A minibinder against a NadR/Ttd14 AAA domain

Our starting design is a 71-residue helical minibinder that rests its first and third helices on the target, a NadR/Ttd14 AAA domain-containing protein from Bacteroidota.

Starting design: QLTLKEAMKIFTELFQEFRELFVENGGDEDVAKEYEKKLKETFGDDPKKYKYFSKQLKRSIKAAKKALKAQ

Target: MLKSDSIRIAITGPESTGKSTLTEYLAGRFGGVFVPEYAREYIDQLSRDYCYEDILKIAQTQMQLEDAAAENSNIVFCDTELLVTKIWCDDKFGKCHDWILEELKKKKYGLVLLCNTDLPWEPDPQREDPDRREYLMGLYAEQTKLFYSNIIVVTGIGEERLQMAYDAVNKMIKQYSKL

The two are predicted to dock like this:
């Protein structure tokens, strides 16, 4: 039987929200493959500070890896997606590459899991930059709504967080199979 | 020599084979070692791709063990 379409699930959100762990867990539970965030590998190998053009190369490589995985697997769990690179460009450079903006219009994901930053964490009013995480999460929440249609904000900690994500994916897969 | 697309296709097929055998054998470390070796044989001459895919396989082994325990 011919493989019709690959299901892609994006895991996104600010840094240090457990995106990589969640992506790997879900791939294990559903027997799919995952595509790790390329930015970490790219930046770790640079012998210089990154610049605006590096973010474009990261975005393009991320999509090449994602597309290749989707051609060869029925279900793909994507550790990040291009909105991360858009927010990165906007935040650090005040602008974004047209290529990234055009690619975001293509809407490839059956489900987007947005990892919340404030679990189980309470704000510390004495932190030197106490609004930065809330600001970044706000940008993700706003921007995911602009570009994506099936979004679940993943909350909770430990096994409850993993179970919430599992249930969301399972529900989406069951609904997809009825089409 | 290999394009990124071709390398990802090869890795995906190798990973799916690994995942099936690893789960069937209850998370056997010998299966994990076999596939780490296969990855080296496949990508060893391309240090950037080998580093990238080796990291992914190792993370996948860890995640698969957690998934088996959750059953």
């Amino acid at each position: 039987m011919l493989k019709s379409d690959s299901i892609r699930i994006a895991i996104t959100g600010p840094e240090s929200t457990g995106k990589s762990t969640l992506t790997e867990y879900l791939a294990g539970r559903f027997g799919g493959v995952f595509v790790p965030e390329y930015a970490r590998e790219y930046i770790d190998q640079l012998s210089r500070d990154y610049c605006y053009e590096d973010i474009l190369k990261i975005a393009q490589t991320q999509m090449q890896l994602e597309d290749a995985a989707a051609e060869n697997s029925n279900i793909v769990f994507c550790d990040t997606e291009l909105l991360v690179t858009k927010i990165w460009c906007d935040d650090k450079f005040g602008k974004c590459h047209d290529w990234i903006l055009e690619e975001l219009k293509k809407k490839k994901y059956g489900l987007v899991l947005l990892c919340n930053t404030d679990l189980p964490w309470e704000p510390d009013p004495q932190r030197e930059d106490p609004d930065r995480r809330e600001y970044l999460m706000g940008l993700y929440a706003e921007q995911t709504k602009l570009f994506y249609s099936n979004i679940i904000v993943v909350t909770g900690i430990g096994e409850e967080r993993l179970q919430m994500a599992y249930d969301a994916v399972n529900k989406m897969i069951k609904q997809y199979s009825k089409l | 020599q290999l394009t990124l697309k071709e390398a990802m296709k090869i890795f995906t097929e190798l990973f799916q084979e690994f995942r099936e055998l690893f789960v069937e054998n209850g998370g056997d470390e010998d299966v994990a070692k076999e596939y780490e070796k296969k990855l080296k044989e496949t990508f060893g001459d391309d240090p950037k791709k080998y580093k990238y895919f080796s990291k992914q396989l190792k993370r996948s082994i860890k995640a698969a063990k957690k998934a088996l325990k959750a059953q």

Helix 1 runs along the target's L65, A68, A69 and N72 and on to V33. Helix 3 crosses the target's F34 and P36, with salt bridges to E24 and E41. Every structure and every effect on binding here comes from computation, not experiment.

Mutant 1 is I10→V + K51→R. The binder's I10 has no steady contact, and K51 only grazes the target's E41 and Q45. Following these substitutions, the complex shows essentially unchanged predicted binding. R51 gains a salt bridge to E41, V10 stays clear, and the binder's R19 moves its hydrogen bond from the backbone of target G28 to G32. Perhaps the bridge adds little because the binder's K55 already pairs with E41. We keep the starting design.

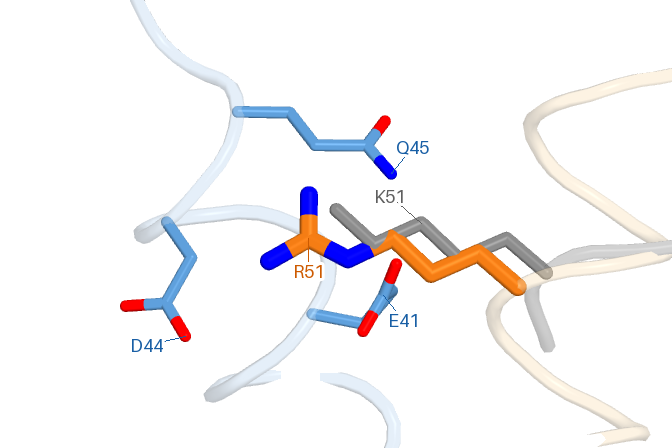
K51→R beside target E41, D44 and Q45, with the old side chain gray, the new one orange and target residues blue. Only one of the repeated predictions is pictured each time, with dashes for its possible hydrogen bonds; some don't hold up in repeat predictions, and the text doesn't count them.

Mutant 2 is L4→A + A70→S. The binder's L4 packs against target L65, while A70 brushes target R29. The predicted effect on binding, judged against the best design so far, is a reduction. No reliable bound arrangement emerges. Trimming the leucine may cost hydrophobic contact, though the serine could share the blame.

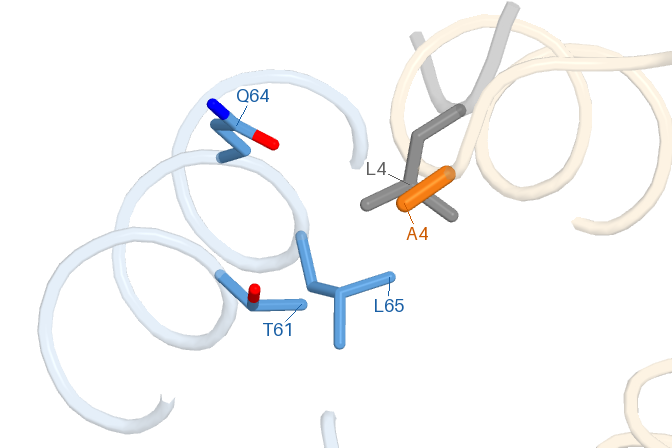
L4→A with target T61, Q64 and L65.

Mutant 3 is R19→L + A63→K. The binder's R19 lies against target G28 and hydrogen-bonds to its backbone, and A63 sits on target E24. If this pair is tested, it should come out behind the best design so far. Its placement is uncertain. Leucine's side chain cannot make that hydrogen bond, and lysine may be too long for alanine's spot, even beside an acid.

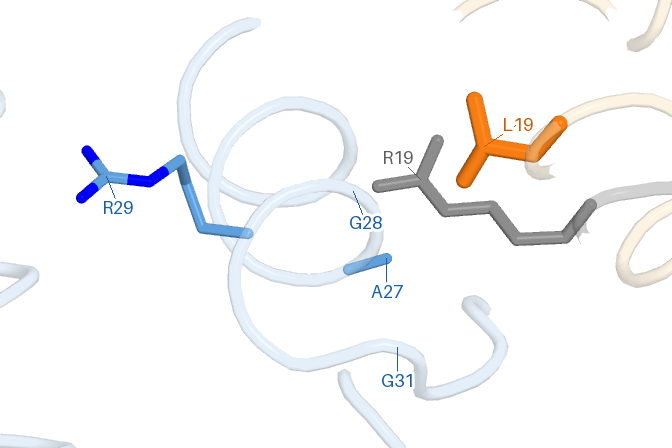
R19→L with target A27, G28, R29 and G31.

Mutant 4 is K5→E + K9→R. The binder's K5 forms a salt bridge with target E71, and K9 hardly reaches target N72. Here predicted binding is greatly enhanced. E5 now rests on target Q64, while R9 takes over the E71 bridge, packs on A68 and E71, and makes a backbone hydrogen bond to N72. Arginine plausibly suits this patch by offering both charge and a broad packing surface, though we cannot divide the credit. Both substitutions are carried forward.

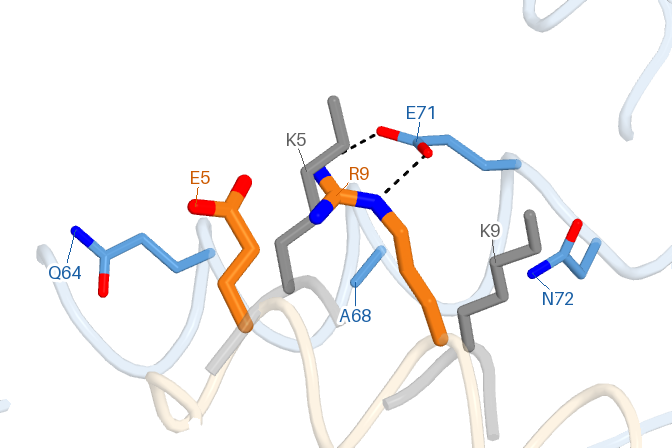
K5→E + K9→R with target Q64, A68, E71 and N72.

Mutant 5 is M8→F. The binder's methionine nestles against target L65 and A68. The variant looks like a far worse binder than the best design so far, with no dependable docking predicted. Both side chains are hydrophobic, so I suspect shape: a flexible chain can settle where a rigid ring cannot.

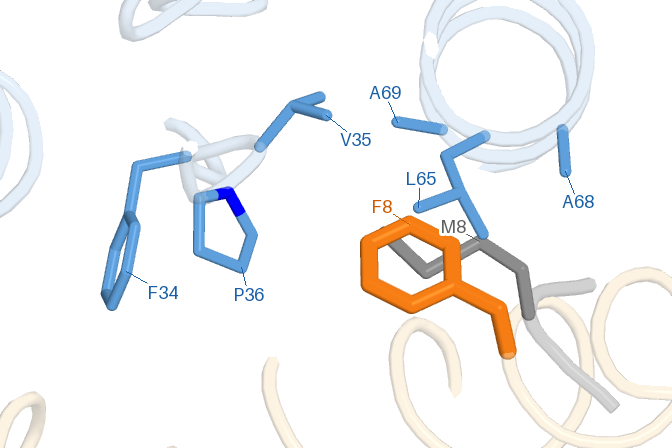
M8→F among target F34, V35, P36, L65, A68 and A69.

Mutant 6 is E13→D + Y52→D. In the best design so far, E13 leans on target N72 and Y52 on target E41. The short version: likely much worse binding. The model cannot place this binder with confidence. Aspartate at 52 would remove a ring and bring negative charge near E41, a plausible cause, although shortening residue 13 may also matter.

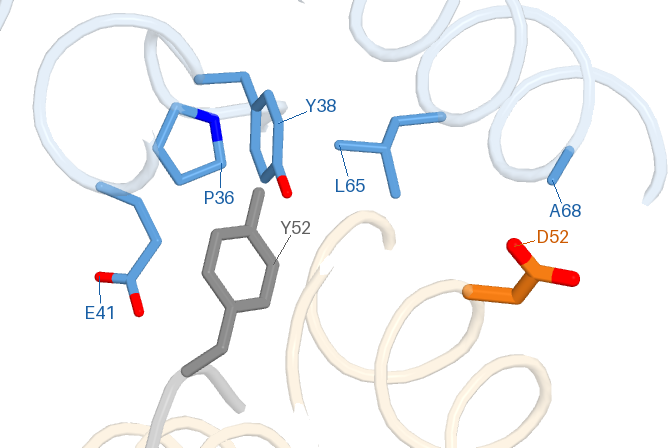
Y52→D, overlaid on the earlier design's pose, with target P36, Y38, E41, L65 and A68.

Mutant 7 is K48→L + R59→Y. The binder's K48 makes no lasting contact, whereas R59 packs on target E24 and F34 and forms a salt bridge with E24. Following these substitutions, the complex shows severely impaired predicted binding. L48 reaches target E41 and Q45, but Y59 retains only packing on E24. Elsewhere, the binder's L4, M8 and K51 pick up target T61, A69 and E41, respectively, while R9 loses its packing and its hydrogen bond to N72. The added contacts apparently cannot repay the losses at 59 and 9.

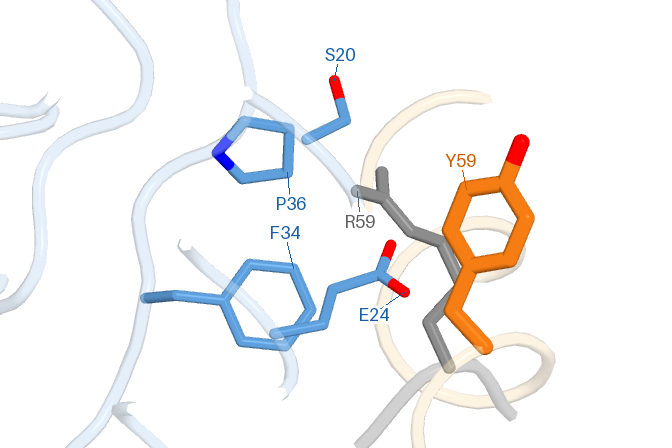
R59→Y with target S20, E24, F34 and P36.

Mutant 8 is L4→F + M8→Y. The binder's L4 currently touches target Y38 and L65, and M8 touches L65 and A68. The computed effect on binding, judged against the best design so far, is a large reduction. No convincing complex forms in the model. As with M8→F, a ring at 8 may fit poorly, so we learn little about phenylalanine at 4.

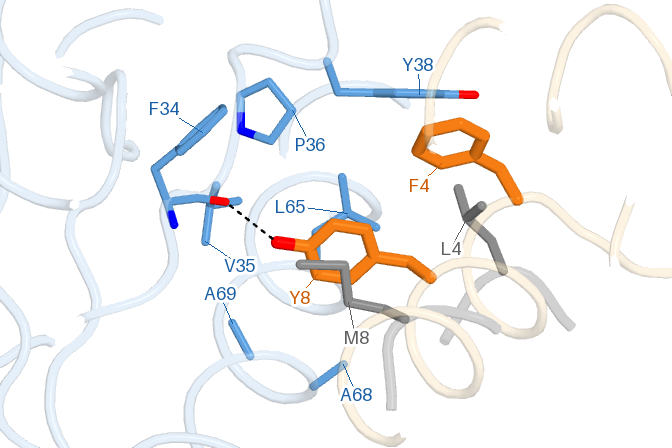
L4→F + M8→Y with target F34, V35, P36, Y38, L65, A68 and A69.

Mutant 9 is Q56→M. The binder's glutamine packs on target F34 and P36 and hydrogen-bonds to the F34 backbone. If this substitution is tested, it should come out ahead of the best design so far. Methionine gives up the hydrogen bond and keeps the packing. A nonpolar chain probably suits these two rings better, and costs less to take out of water. We carry M56 forward.

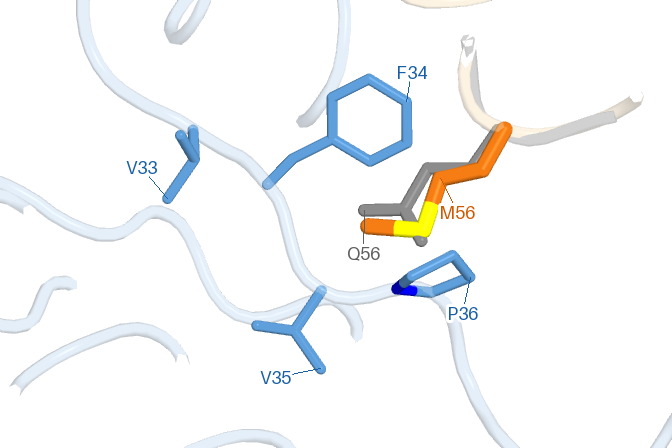
Q56→M with target V33, F34, V35 and P36.

Mutant 10 is R9→N. Recall that the binder's R9 packs on target A68 and E71, with a salt bridge to E71 and a backbone hydrogen bond to N72. Here predicted binding is diminished. Asparagine still touches A68 and hydrogen-bonds to E71 and N72, but those neutral bonds seem an incomplete replacement for arginine's charge and reach.

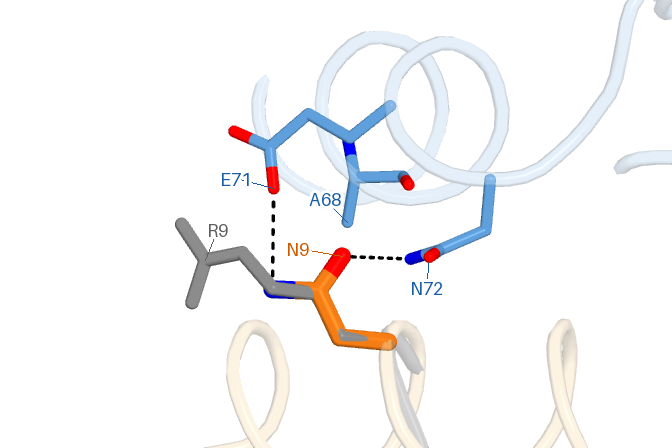
R9→N with target A68, E71 and N72.

Mutant 11 is R9→Y, replacing the same arginine against target A68, E71 and N72. In the model, this variant looks like a far worse binder than the best design so far. Tyrosine merely packs on N72, and the binder's T12 loses its own contact there. Across the series, predicted binding falls as the link to E71 goes from salt bridge to hydrogen bond to nothing, suggesting that this link matters.

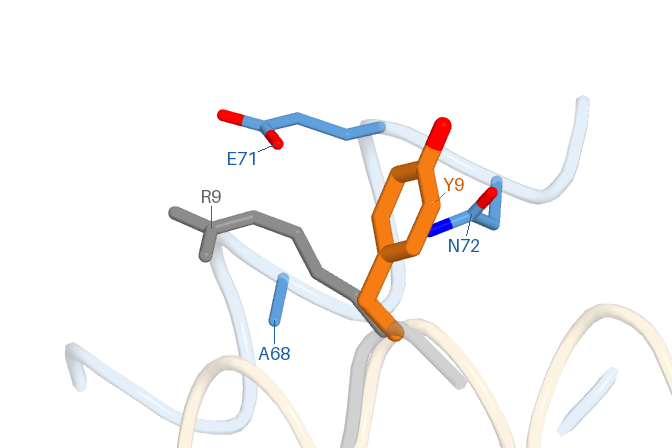
R9→Y with target A68, E71 and N72.

Mutant 12 is E5→D + A63→M. The binder's E5 rests on target Q64, near the like charge of E71, and A63 rests on target E24. In short, binding is likely much worse. D5 and M63 keep the same packing partners, so the contacts do not explain the drop. Aspartate is less suited to a helix, and methionine may crowd position 63, but both are guesses.

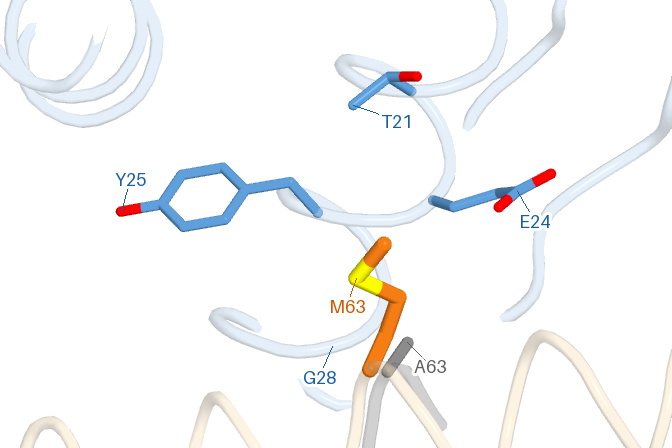
A63→M with target T21, E24, Y25 and G28.

Mutant 13 is T12→Q. The binder's threonine is tucked among target V33, A69 and N72. Following this substitution, the complex shows badly impaired predicted binding, and its arrangement becomes uncertain. I infer a snug site that accommodates a short, branched side chain better than a long, polar one.

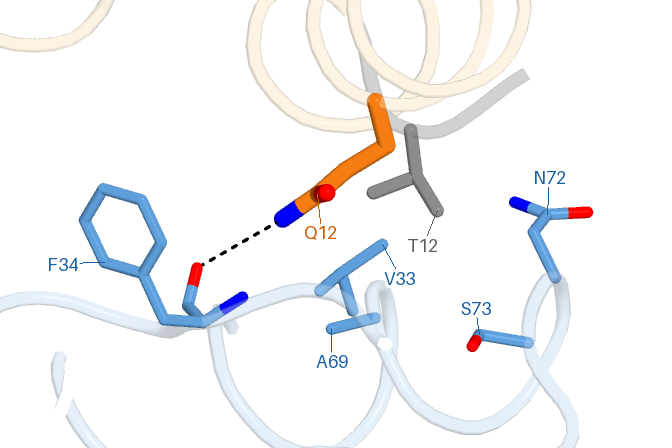
T12→Q with target V33, F34, A69, N72 and S73.

Mutant 14 is M8→R + S60→A. The binder's M8 lies on target L65 and A68, and S60 just skims target F34. The predicted effect on binding, against the best design so far, is a steep reduction. No trustworthy placement is found. Burying a charge against that nonpolar patch is the likelier cause, though the alanine is not tested alone.

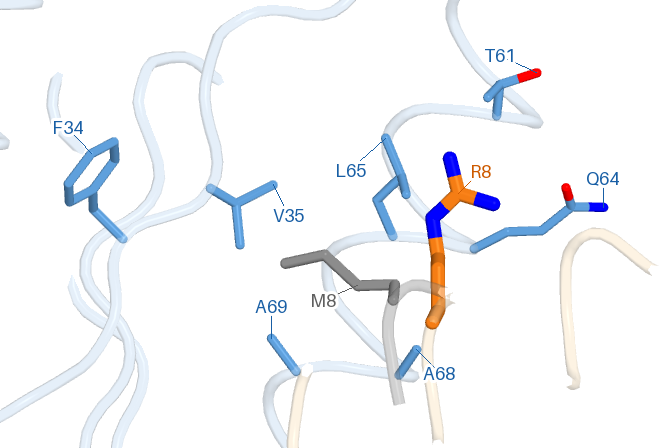
M8→R, overlaid on the earlier design's pose, with target F34, V35, T61, Q64, L65, A68 and A69.

Mutant 15 is F15→Y + Y52→F. The binder's F15 packs on target V33, and Y52 at this stage packs only on target E41. If this pair is tested, it should come out ahead of the best design so far. Y15 stays on V33, while F52 contacts P36, Y38, E41 and L65. Shedding the hydroxyl may let the ring settle into this largely nonpolar patch, but Y15 could contribute too. We carry both forward.

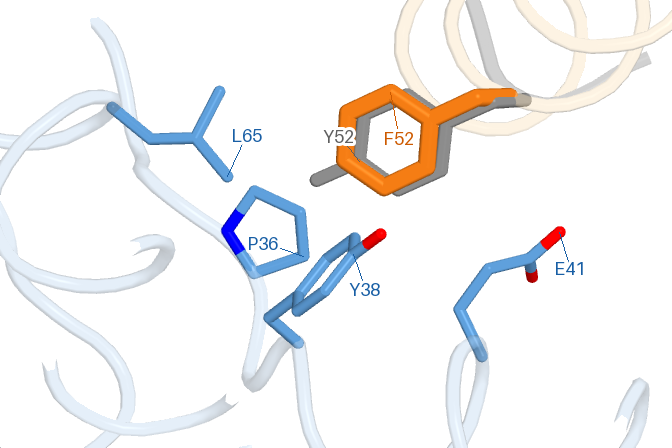
Y52→F with target P36, Y38, E41 and L65.

Mutant 16 is K48→F + K66→R. Neither binder lysine touches the target consistently. Here predicted binding is essentially unaffected. F48 reaches target Q45 and R66 reaches target Y25, but these peripheral contacts seem to add little, and neither substitution is kept.

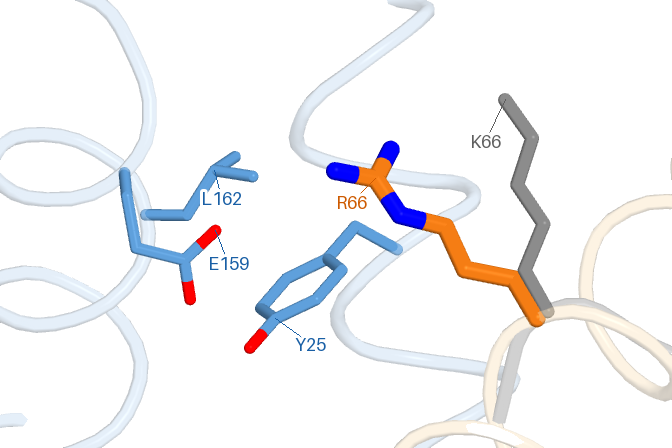
K66→R with target Y25, E159 and L162.

The best design overall is therefore mutant 15, carrying K5→E + K9→R + F15→Y + Y52→F + Q56→M. Its interface is modelled with confidence, and its predicted binding is far better than where we began.

Final design: QLTLEEAMRIFTELYQEFRELFVENGGDEDVAKEYEKKLKETFGDDPKKYKFFSKMLKRSIKAAKKALKAQ

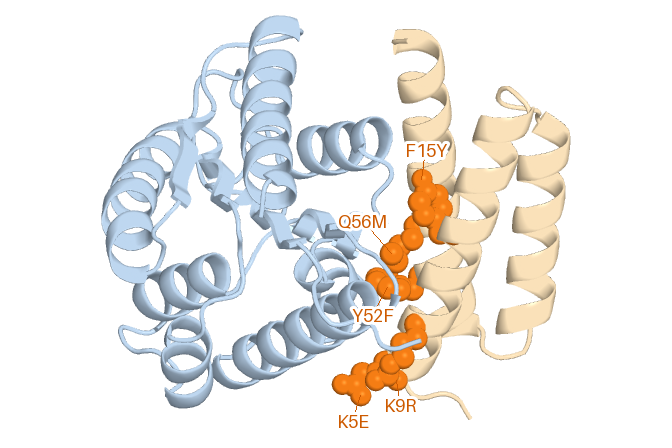
The final complex, with the target pale blue, the binder pale orange and the side chains that differ from the start as orange spheres.

So what does this target want? On the binder's helix 1, the predictions favor flexible, nonpolar methionine at 8 against target L65 and A68, arginine at 9 to pair with target E71, and compact threonine at 12 between target V33 and N72. On helix 3, they favor methionine at 56 over target P36.

The support is less direct for binder positions changed only in pairs. There the predictions favor leucine at 4 on L65, glutamate at 5 by Q64, tyrosine at 15 on V33 and arginine at 19 for the G28 backbone. They also favor phenylalanine at 52 among P36, Y38 and L65, arginine at 59 to pair with E24, and small alanine at 63.

The clearest things to avoid are a ring at binder position 8, losing the arginine at 9 and a long polar chain at 12. Charge at 8, an acid at 52 and bulk at 63 are also suspect. Extra contacts at the rim, from 48, 51 or 66, bring no predicted gain in the combinations tried.